A histidine in a loop beside a stretch of β-sheet was the landmark of this site on a PaaI family thioesterase from Burkholderiaceae. The starting binder, a 122-residue nanobody, met that histidine with both its framework and its complementarity-determining regions (CDRs), which also spread across the neighboring strands.

Target sequence: MTTNLVTGSGADDEAWLSELLASIPFLSHLGVELVQCGGGEAVLRLDVQANHLNGCGVAHGGLLMTLLDSAMGLAARNPSPGISPGMATVQMSSQFIQGAAGRLVTNARVVYHSFALIFCEAAVVDDHANLCAQGIAAFKRLSIAPLKPAA

Starting nanobody: EVQVVESGGGLVQPGGSLRLSCAASGFSPTDIMLAIGWYRQAPGNQHERVAIIYLFNVTLYPDSVKGRFTISRDNAKNTGYLQMNSLKSEDTAVYYCATLWMPLGGPAQKYWGQGTQVTVSS

Modelled complex:
Amino acid sequence: MTTNLVTGSGADDEAWLSELLASIPFLSHLGVELVQCGGGEAVLRLDVQANHLNGCGVAHGGLLMTLLDSAMGLAARNPSPGISPGMATVQMSSQFIQGAAGRLVTNARVVYHSFALIFCEAAVVDDHANLCAQGIAAFKRLSIAPLKPAA
Amino acid sequence: EVQVVESGGGLVQPGGSLRLSCAASGFSPTDIMLAIGWYRQAPGNQHERVAIIYLFNVTLYPDSVKGRFTISRDNAKNTGYLQMNSLKSEDTAVYYCATLWMPLGGPAQKYWGQGTQVTVSS
């Protein structure tokens, strides 16, 4: 099966990624960068800052869950410029392996899809190439596309 | 069986260059190599991170090698490379490659090579 769900490179890709990220205020607020989205894959980058920390001085577990959920949801989307259907998380399971700090890179991919559901997996990797968290999730396509941000 | 093998080490004069290779084998076509990291250890020191490359050419370097070392990856060959230019005596160490693999539907795992010696001396 061809898995090239979203194509793009160069300047058009950067504009598309910026526009997609801007449409997700929570990720923008957290300082998350969208590095790649397409072909059933997504990559996020985040440099952990003081406002991301838990009481033990590492990234909050909720932040790691946000990275996993967001990356998998973006991988599950079948986006093209214009109208893009939204995704709703049906279920997510996550494993927290070790504390996370520094630069975090989150990779997600679609691993299976049916007519109704899209299944994804993702991993959060730190700046020593260590696994910090890993997850799986199922998503459902929304019948009505989310509102686009104002032009 | 999963194997990670470094190559390309050797003796070089200060200011010289070397290219290290990190070849990984024994993985399924559906496995993803999430990251390749190069680390080094001089006698009496802890491992120092030298370079990391993630998917889509996201890279990270410490200040000690930034601008002199370049990490790259060839996903078709499951191979990572470390191009080391403008080498200094301080770069003398055993260089280790590690690869982080995520199998389809399974937990990601890290695999280390055995190391390759790099010696910078006149």
């Amino acid at each position: 099966m061809t898995t090239n769900l979203v194509t793009g490179s160069g300047a058009d890709d950067e504009a598309w990624l910026s526009e997609l990220l801007a449409s997700i205020p929570f990720l923008s607020h957290l300082g998350v960068e969208l590095v790649q989205c397409g072909g059933g894959e997504a990559v996020l980058r985040l440099d952990v800052q003081a406002n991301h920390l838990n009481g033990c001085g590492v990234a909050h577990g909720g932040l790691l869950m946000t990275l996993l959920d967001s990356a998998m949801g973006l991988a599950a989307r079948n986006p093209s410029p214009g109208i893009s259907p939204g995704m709703a998380t049906v279920q997510m399971s996550s494993q927290f392996i070790q504390g996370a700090a520094g630069r975090l890179v989150t990779n997600a991919r679609v691993v299976y899809h049916s007519f109704a559901l899209i299944f994804c997996e993702a991993a959060v990797v730190d700046d020593h190439a260590n696994l910090c968290a890993q997850g799986i999730a199922a998503f459902k396509r929304l019948s009505i596309a989310p509102l686009k941000p104002a032009a | 069986e999963v194997q990670v093998v470094e190559s390309g080490g050797g003796l070089v004069q200060p200011g010289g260059s070397l290219r290290l290779s990190c070849a990984a084998s024994g993985f399924s076509p559906t496995d993803i190599m999430l990251a390749i990291g190069w680390y080094r250890q001089a006698p009496g020191n802890q491992h120092e991170r030298v370079a990391i490359i993630y998917l889509f050419n996201v890279t990270l370097y410490p200040d000690s090698v930034k601008g002199r070392f370049t990490i790259s990856r060839d996903n078709a060959k499951n191979t990572g490379y470390l191009q080391m230019n403008s080498l200094k005596s301080e770069d003398t160490a055993v260089y280790y490659c590690a690869t982080l693999w995520m199998p389809l539907g399974g937990p990601a795992q890290k695999y280390w090579g055995q190391g390759t010696q790099v010696t910078v001396s006149s």

All structures and effects on binding were computed from a model's assessment of the interface, and none was measured. Numbering is sequential along each chain and follows no antibody scheme. Each design was compared with the template, meaning the best design up to that point.

## Design 1: L34W

The binder's L34, in CDR1, rested against target N107. With tryptophan in its place, the nanobody was predicted to hold the target less tightly.

The indole reached target E121, A122 and A123 as well as N107, but the pose shifted, and binder T30 and I32 lost their contacts with target R109. The ring probably made room for itself at its neighbors' expense.

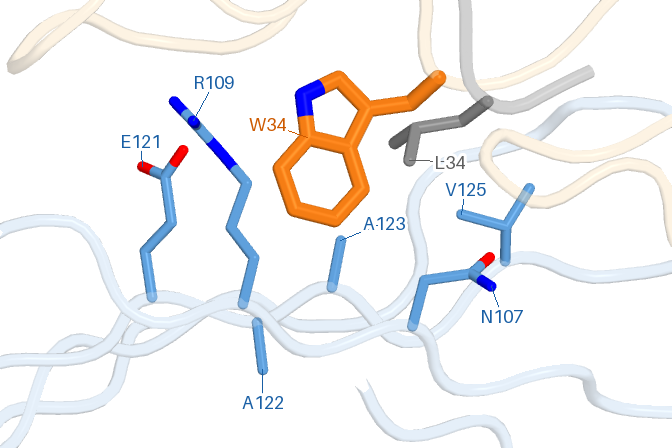
L34W, with the old side chain gray, the new one orange, and target N107, R109, E121, A122, A123 and V125 blue. Here and below, any dashes link polar atoms that lie close in one sampled model; the discussion ignores those that don't recur across predictions.

## Design 2: T30S

Binder T30, also in CDR1, formed a backbone hydrogen bond to target R109. Serine here left predicted binding about as it was, and the template was kept.

S30 only grazed the arginine, which suggested that neither the threonine methyl group nor this hydrogen bond contributed much alone.

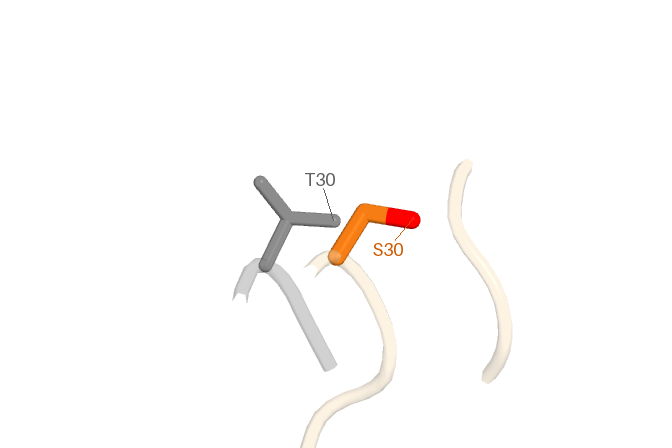
T30S, with no target residue near enough to be drawn.

## Design 3: A35I

The small A35 of CDR1 made only glancing contact with target A129. When isoleucine was introduced, predicted affinity fell sharply.

No reliable bound arrangement emerged. A plausible reading is that the space beside the target loop could accept a methyl group but not a larger, branched side chain.

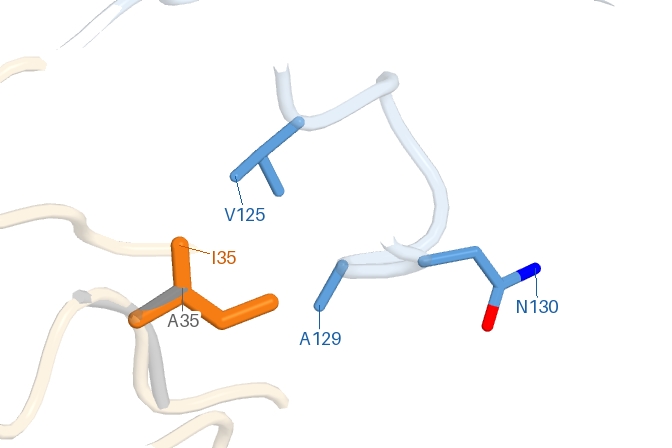
A35I laid onto the template's pose, with target V125, A129 and N130.

## Design 4: L34H

Histidine replaced the binder leucine that lay against target N107. The computed effect, relative to the template, was a large reduction in binding.

The nanobody could not be placed with confidence. Together with L34W, this suggested that an aliphatic side chain fitted here better than a flat ring of either size.

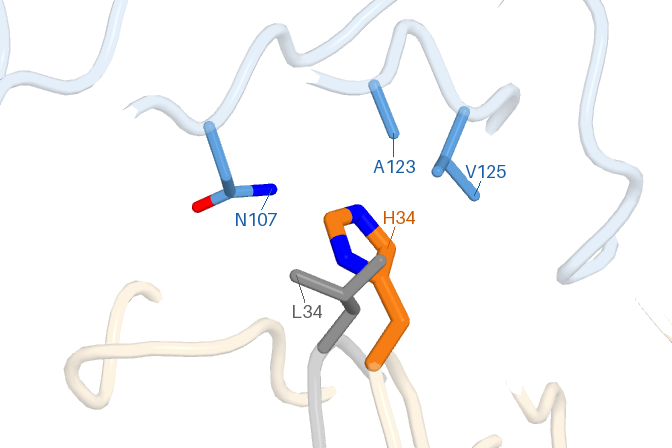
L34H with target N107, A123 and V125.

## Design 5: K110W

In CDR3, K110 hydrogen-bonded to target N130 and the backbone of H128, while leaning on A129. Tryptophan was substituted, and predicted affinity worsened greatly.

The model gave no dependable pose. A rigid indole presumably could not reproduce the polar contacts made by the slender, flexible lysine.

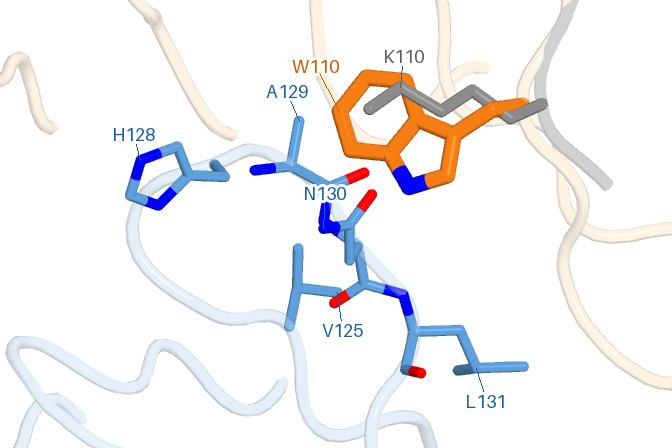
K110W laid onto the template's pose, with target V125, H128, A129, N130 and L131.

## Design 6: V58Y

V58 of CDR2 lightly brushed target V35, R45 and V105. Put simply, tyrosine here was expected to make the binder grip far less tightly.

The binding mode became uncertain, perhaps because the ring was too large for the gap. Sparse contacts need not mean that there is room to spare.

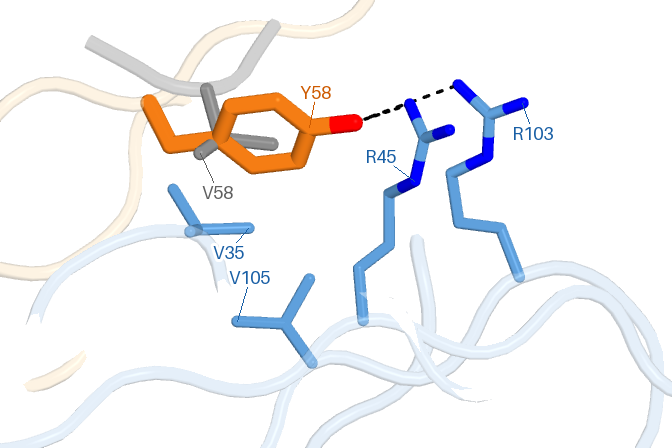
V58Y with target V35, R45, R103 and V105.

## Design 7: G105L

G105 of CDR3, lacking a side chain, offered a backbone hydrogen bond to target E121. Leucine at this position strengthened predicted binding, and the design became the template.

L105 kept the hydrogen bond and added packing against target V111. Its shape apparently let it cover this nonpolar surface without pulling the backbone out of place.

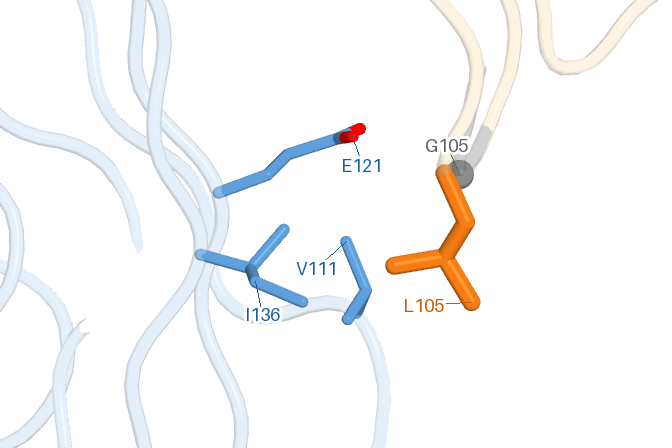
G105L with target V111, E121 and I136.

## Design 8: L104I

The adjacent binder residue, L104, also lay against target V111. When it was exchanged for isoleucine, computed affinity dropped steeply.

I104 still touched V111, so the contacts did not explain the loss. One possibility is that branching at the β-carbon, next to the backbone, strained this part of CDR3.

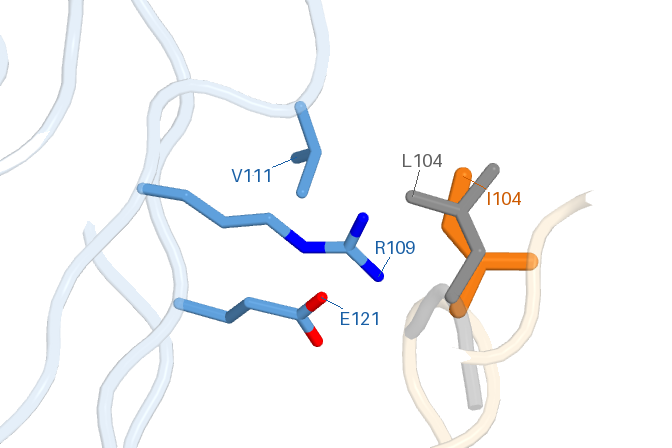
L104I with target R109, V111 and E121.

## Design 9: L105V

Valine replaced the template's L105, which contacted target V111 and bonded through its backbone to E121. The effect was to reduce predicted binding severely.

No trustworthy pose was found. Valine is shorter than leucine and β-branched, so the earlier gain seemed to depend on shape as well as hydrophobicity.

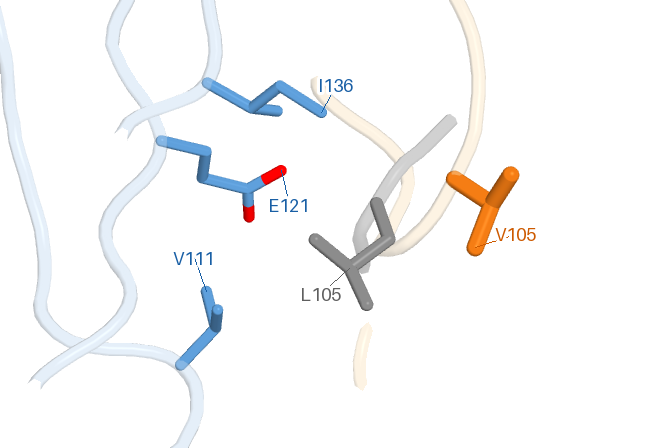
L105V laid onto the template's pose, with target V111, E121 and I136.

## Design 10: K110M

Methionine took the place of binder K110, the partner of target H128, A129 and N130. Modelled affinity was much worse.

The complex could not be predicted with confidence. Methionine resembles lysine in being long and unbranched but lacks its charged amino group, which pointed to that hydrogen-bond donor as the important feature.

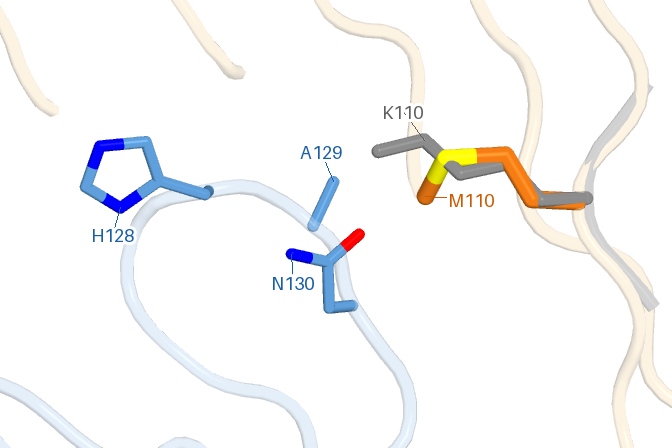
K110M laid onto the template's pose, with target H128, A129 and N130.

## Design 11: F56Y

In the template, F56 of CDR2 sat against target L5, Q36 and V43. Tyrosine made the nanobody bind far more tightly in the prediction, and this design, which retained G105L, became the template.

Y56 no longer rested on L5 but kept Q36 and V43 and formed a hydrogen bond to target E41. Elsewhere, binder L34 gained contact with target V125, while binder L55 eased away from N107. The likely source of the gain was the hydroxyl, which gave the glutamate a partner while the ring continued to pack.

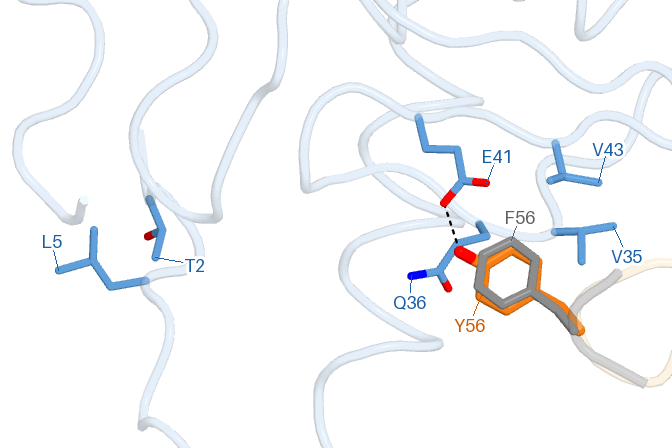
F56Y with target T2, L5, V35, Q36, E41 and V43.

## Design 12: L105I

Binder L105, which engaged target V111 and E121, was changed to its isomer isoleucine. The substitution weakened predicted binding.

I105 made no consistent contact with the target. Binder P103 gained a backbone hydrogen bond to target R109, but binder L34 lost its contact with V125. As with valine, β-branching appeared to suit this stretch of CDR3 poorly.

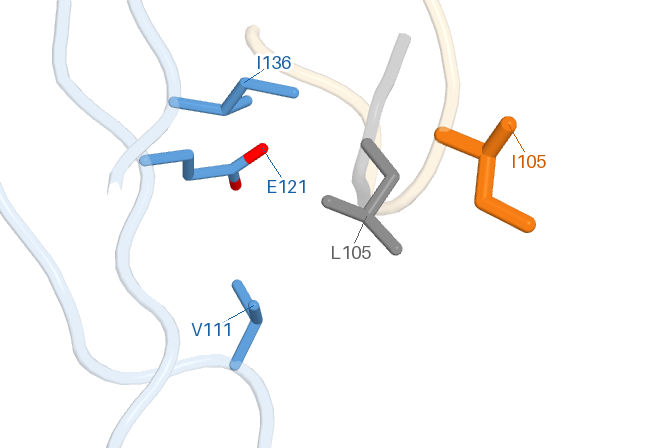
L105I with target V111, E121 and I136.

## Design 13: G106K

G106 of CDR3 made a backbone hydrogen bond to target Q134. When lysine was put there, predicted affinity held roughly steady, and the substitution was not carried forward.

The backbone bond persisted and the lysine added no contacts, probably because its side chain pointed toward solvent.

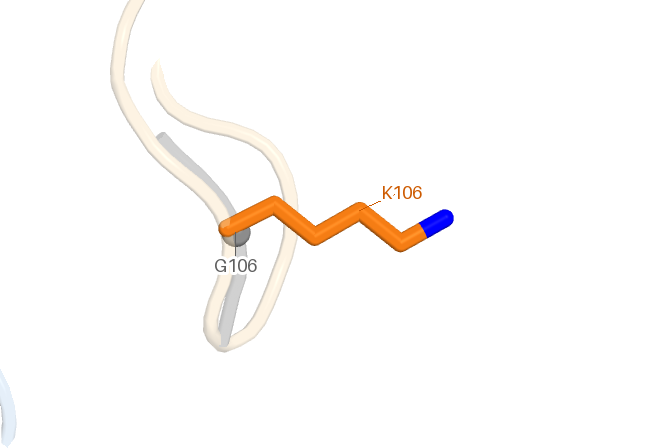
G106K, with no target residue close enough to be shown.

## Design 14: L55F

L55 of CDR2 only skimmed target N107 in the template. Replacing it with phenylalanine reduced computed binding.

F55 made no more than marginal contact with target E41 and N107. The larger ring thus found no firm packing, although the contacts did not reveal why it did worse than leucine.

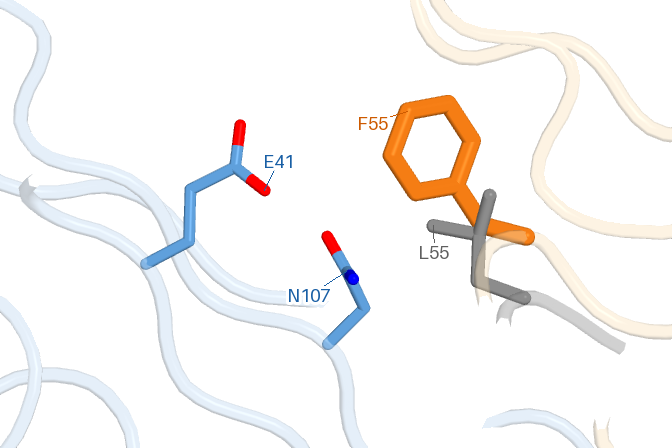
L55F with target E41 and N107.

## Design 15: K110L

Leucine was substituted for binder K110, which spanned target H128, A129 and N130. Predicted affinity declined.

L110 lost both hydrogen bonds and scarcely reached A129 and N130. Binder I52 gained contact with target D127, while binder L34 lost V125. Tryptophan, methionine and leucine had each fallen short of their templates, consistent with this loop favoring lysine's amino group.

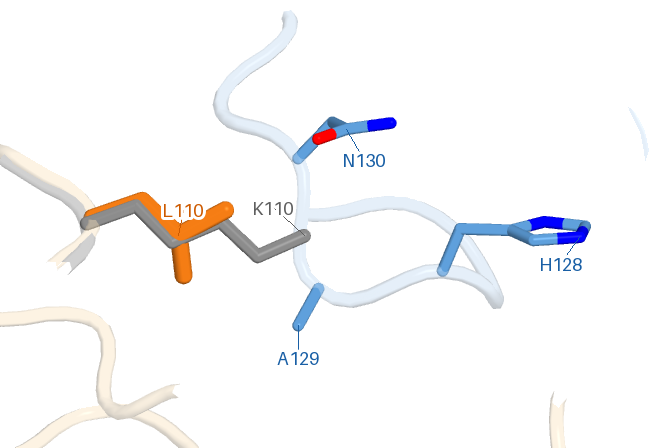
K110L with target H128, A129 and N130.

## Design 16: Y54S

Y54 of CDR2 lay across target V105 and V125 and hydrogen-bonded to the backbone of D126. With serine instead, the binder was predicted to attach far less tightly.

No convincing pose remained. Serine retained a hydroxyl but was presumably too short to reach D126, and it had no ring to cover the valines.

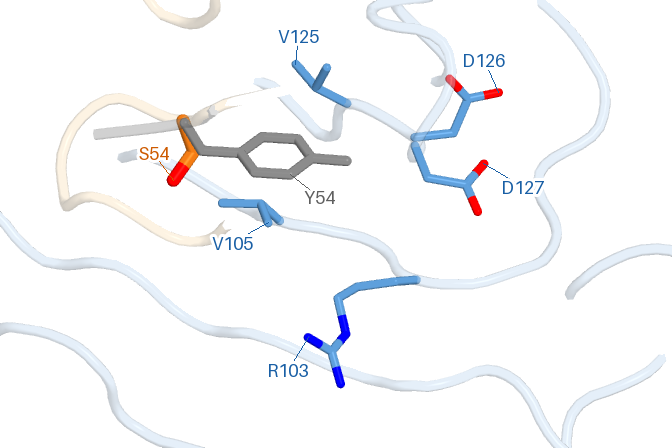
Y54S with target R103, V105, V125, D126 and D127.

## The resulting nanobody

The best design overall was design 11, carrying G105L and F56Y. It was predicted to bind far better than the starting nanobody, and its interface was modelled with confidence.

Final sequence: EVQVVESGGGLVQPGGSLRLSCAASGFSPTDIMLAIGWYRQAPGNQHERVAIIYLYNVTLYPDSVKGRFTISRDNAKNTGYLQMNSLKSEDTAVYYCATLWMPLLGPAQKYWGQGTQVTVSS

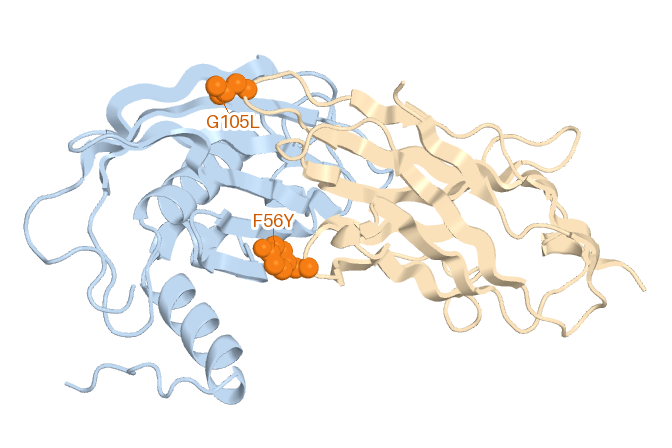
The whole final complex, with the target pale blue, the binder pale orange, and the substituted side chains Y56 and L105 as orange spheres.

## What the target favored

The predictions favored residues that combined packing with a hydrogen bond. In CDR2, these were Y54, covering target V105 and V125 while bonding to D126, and Y56, resting on target Q36 and V43 while bonding to E41. In CDR3, leucines at 104 and 105 suited target V111, backbone bonds engaged E121 and Q134, and lysine at 110 suited the loop around H128. Framework Y39 and R49 also held that loop, the latter through a salt bridge to target D127, although neither was varied.

Serine at binder position 30 and lysine at 106 were tolerated without predicted benefit. The models disfavored rings in place of L34, L55 or V58, extra bulk at 35, β-branched residues at 104 or 105, a short side chain at 54, and hydrophobic replacements for K110.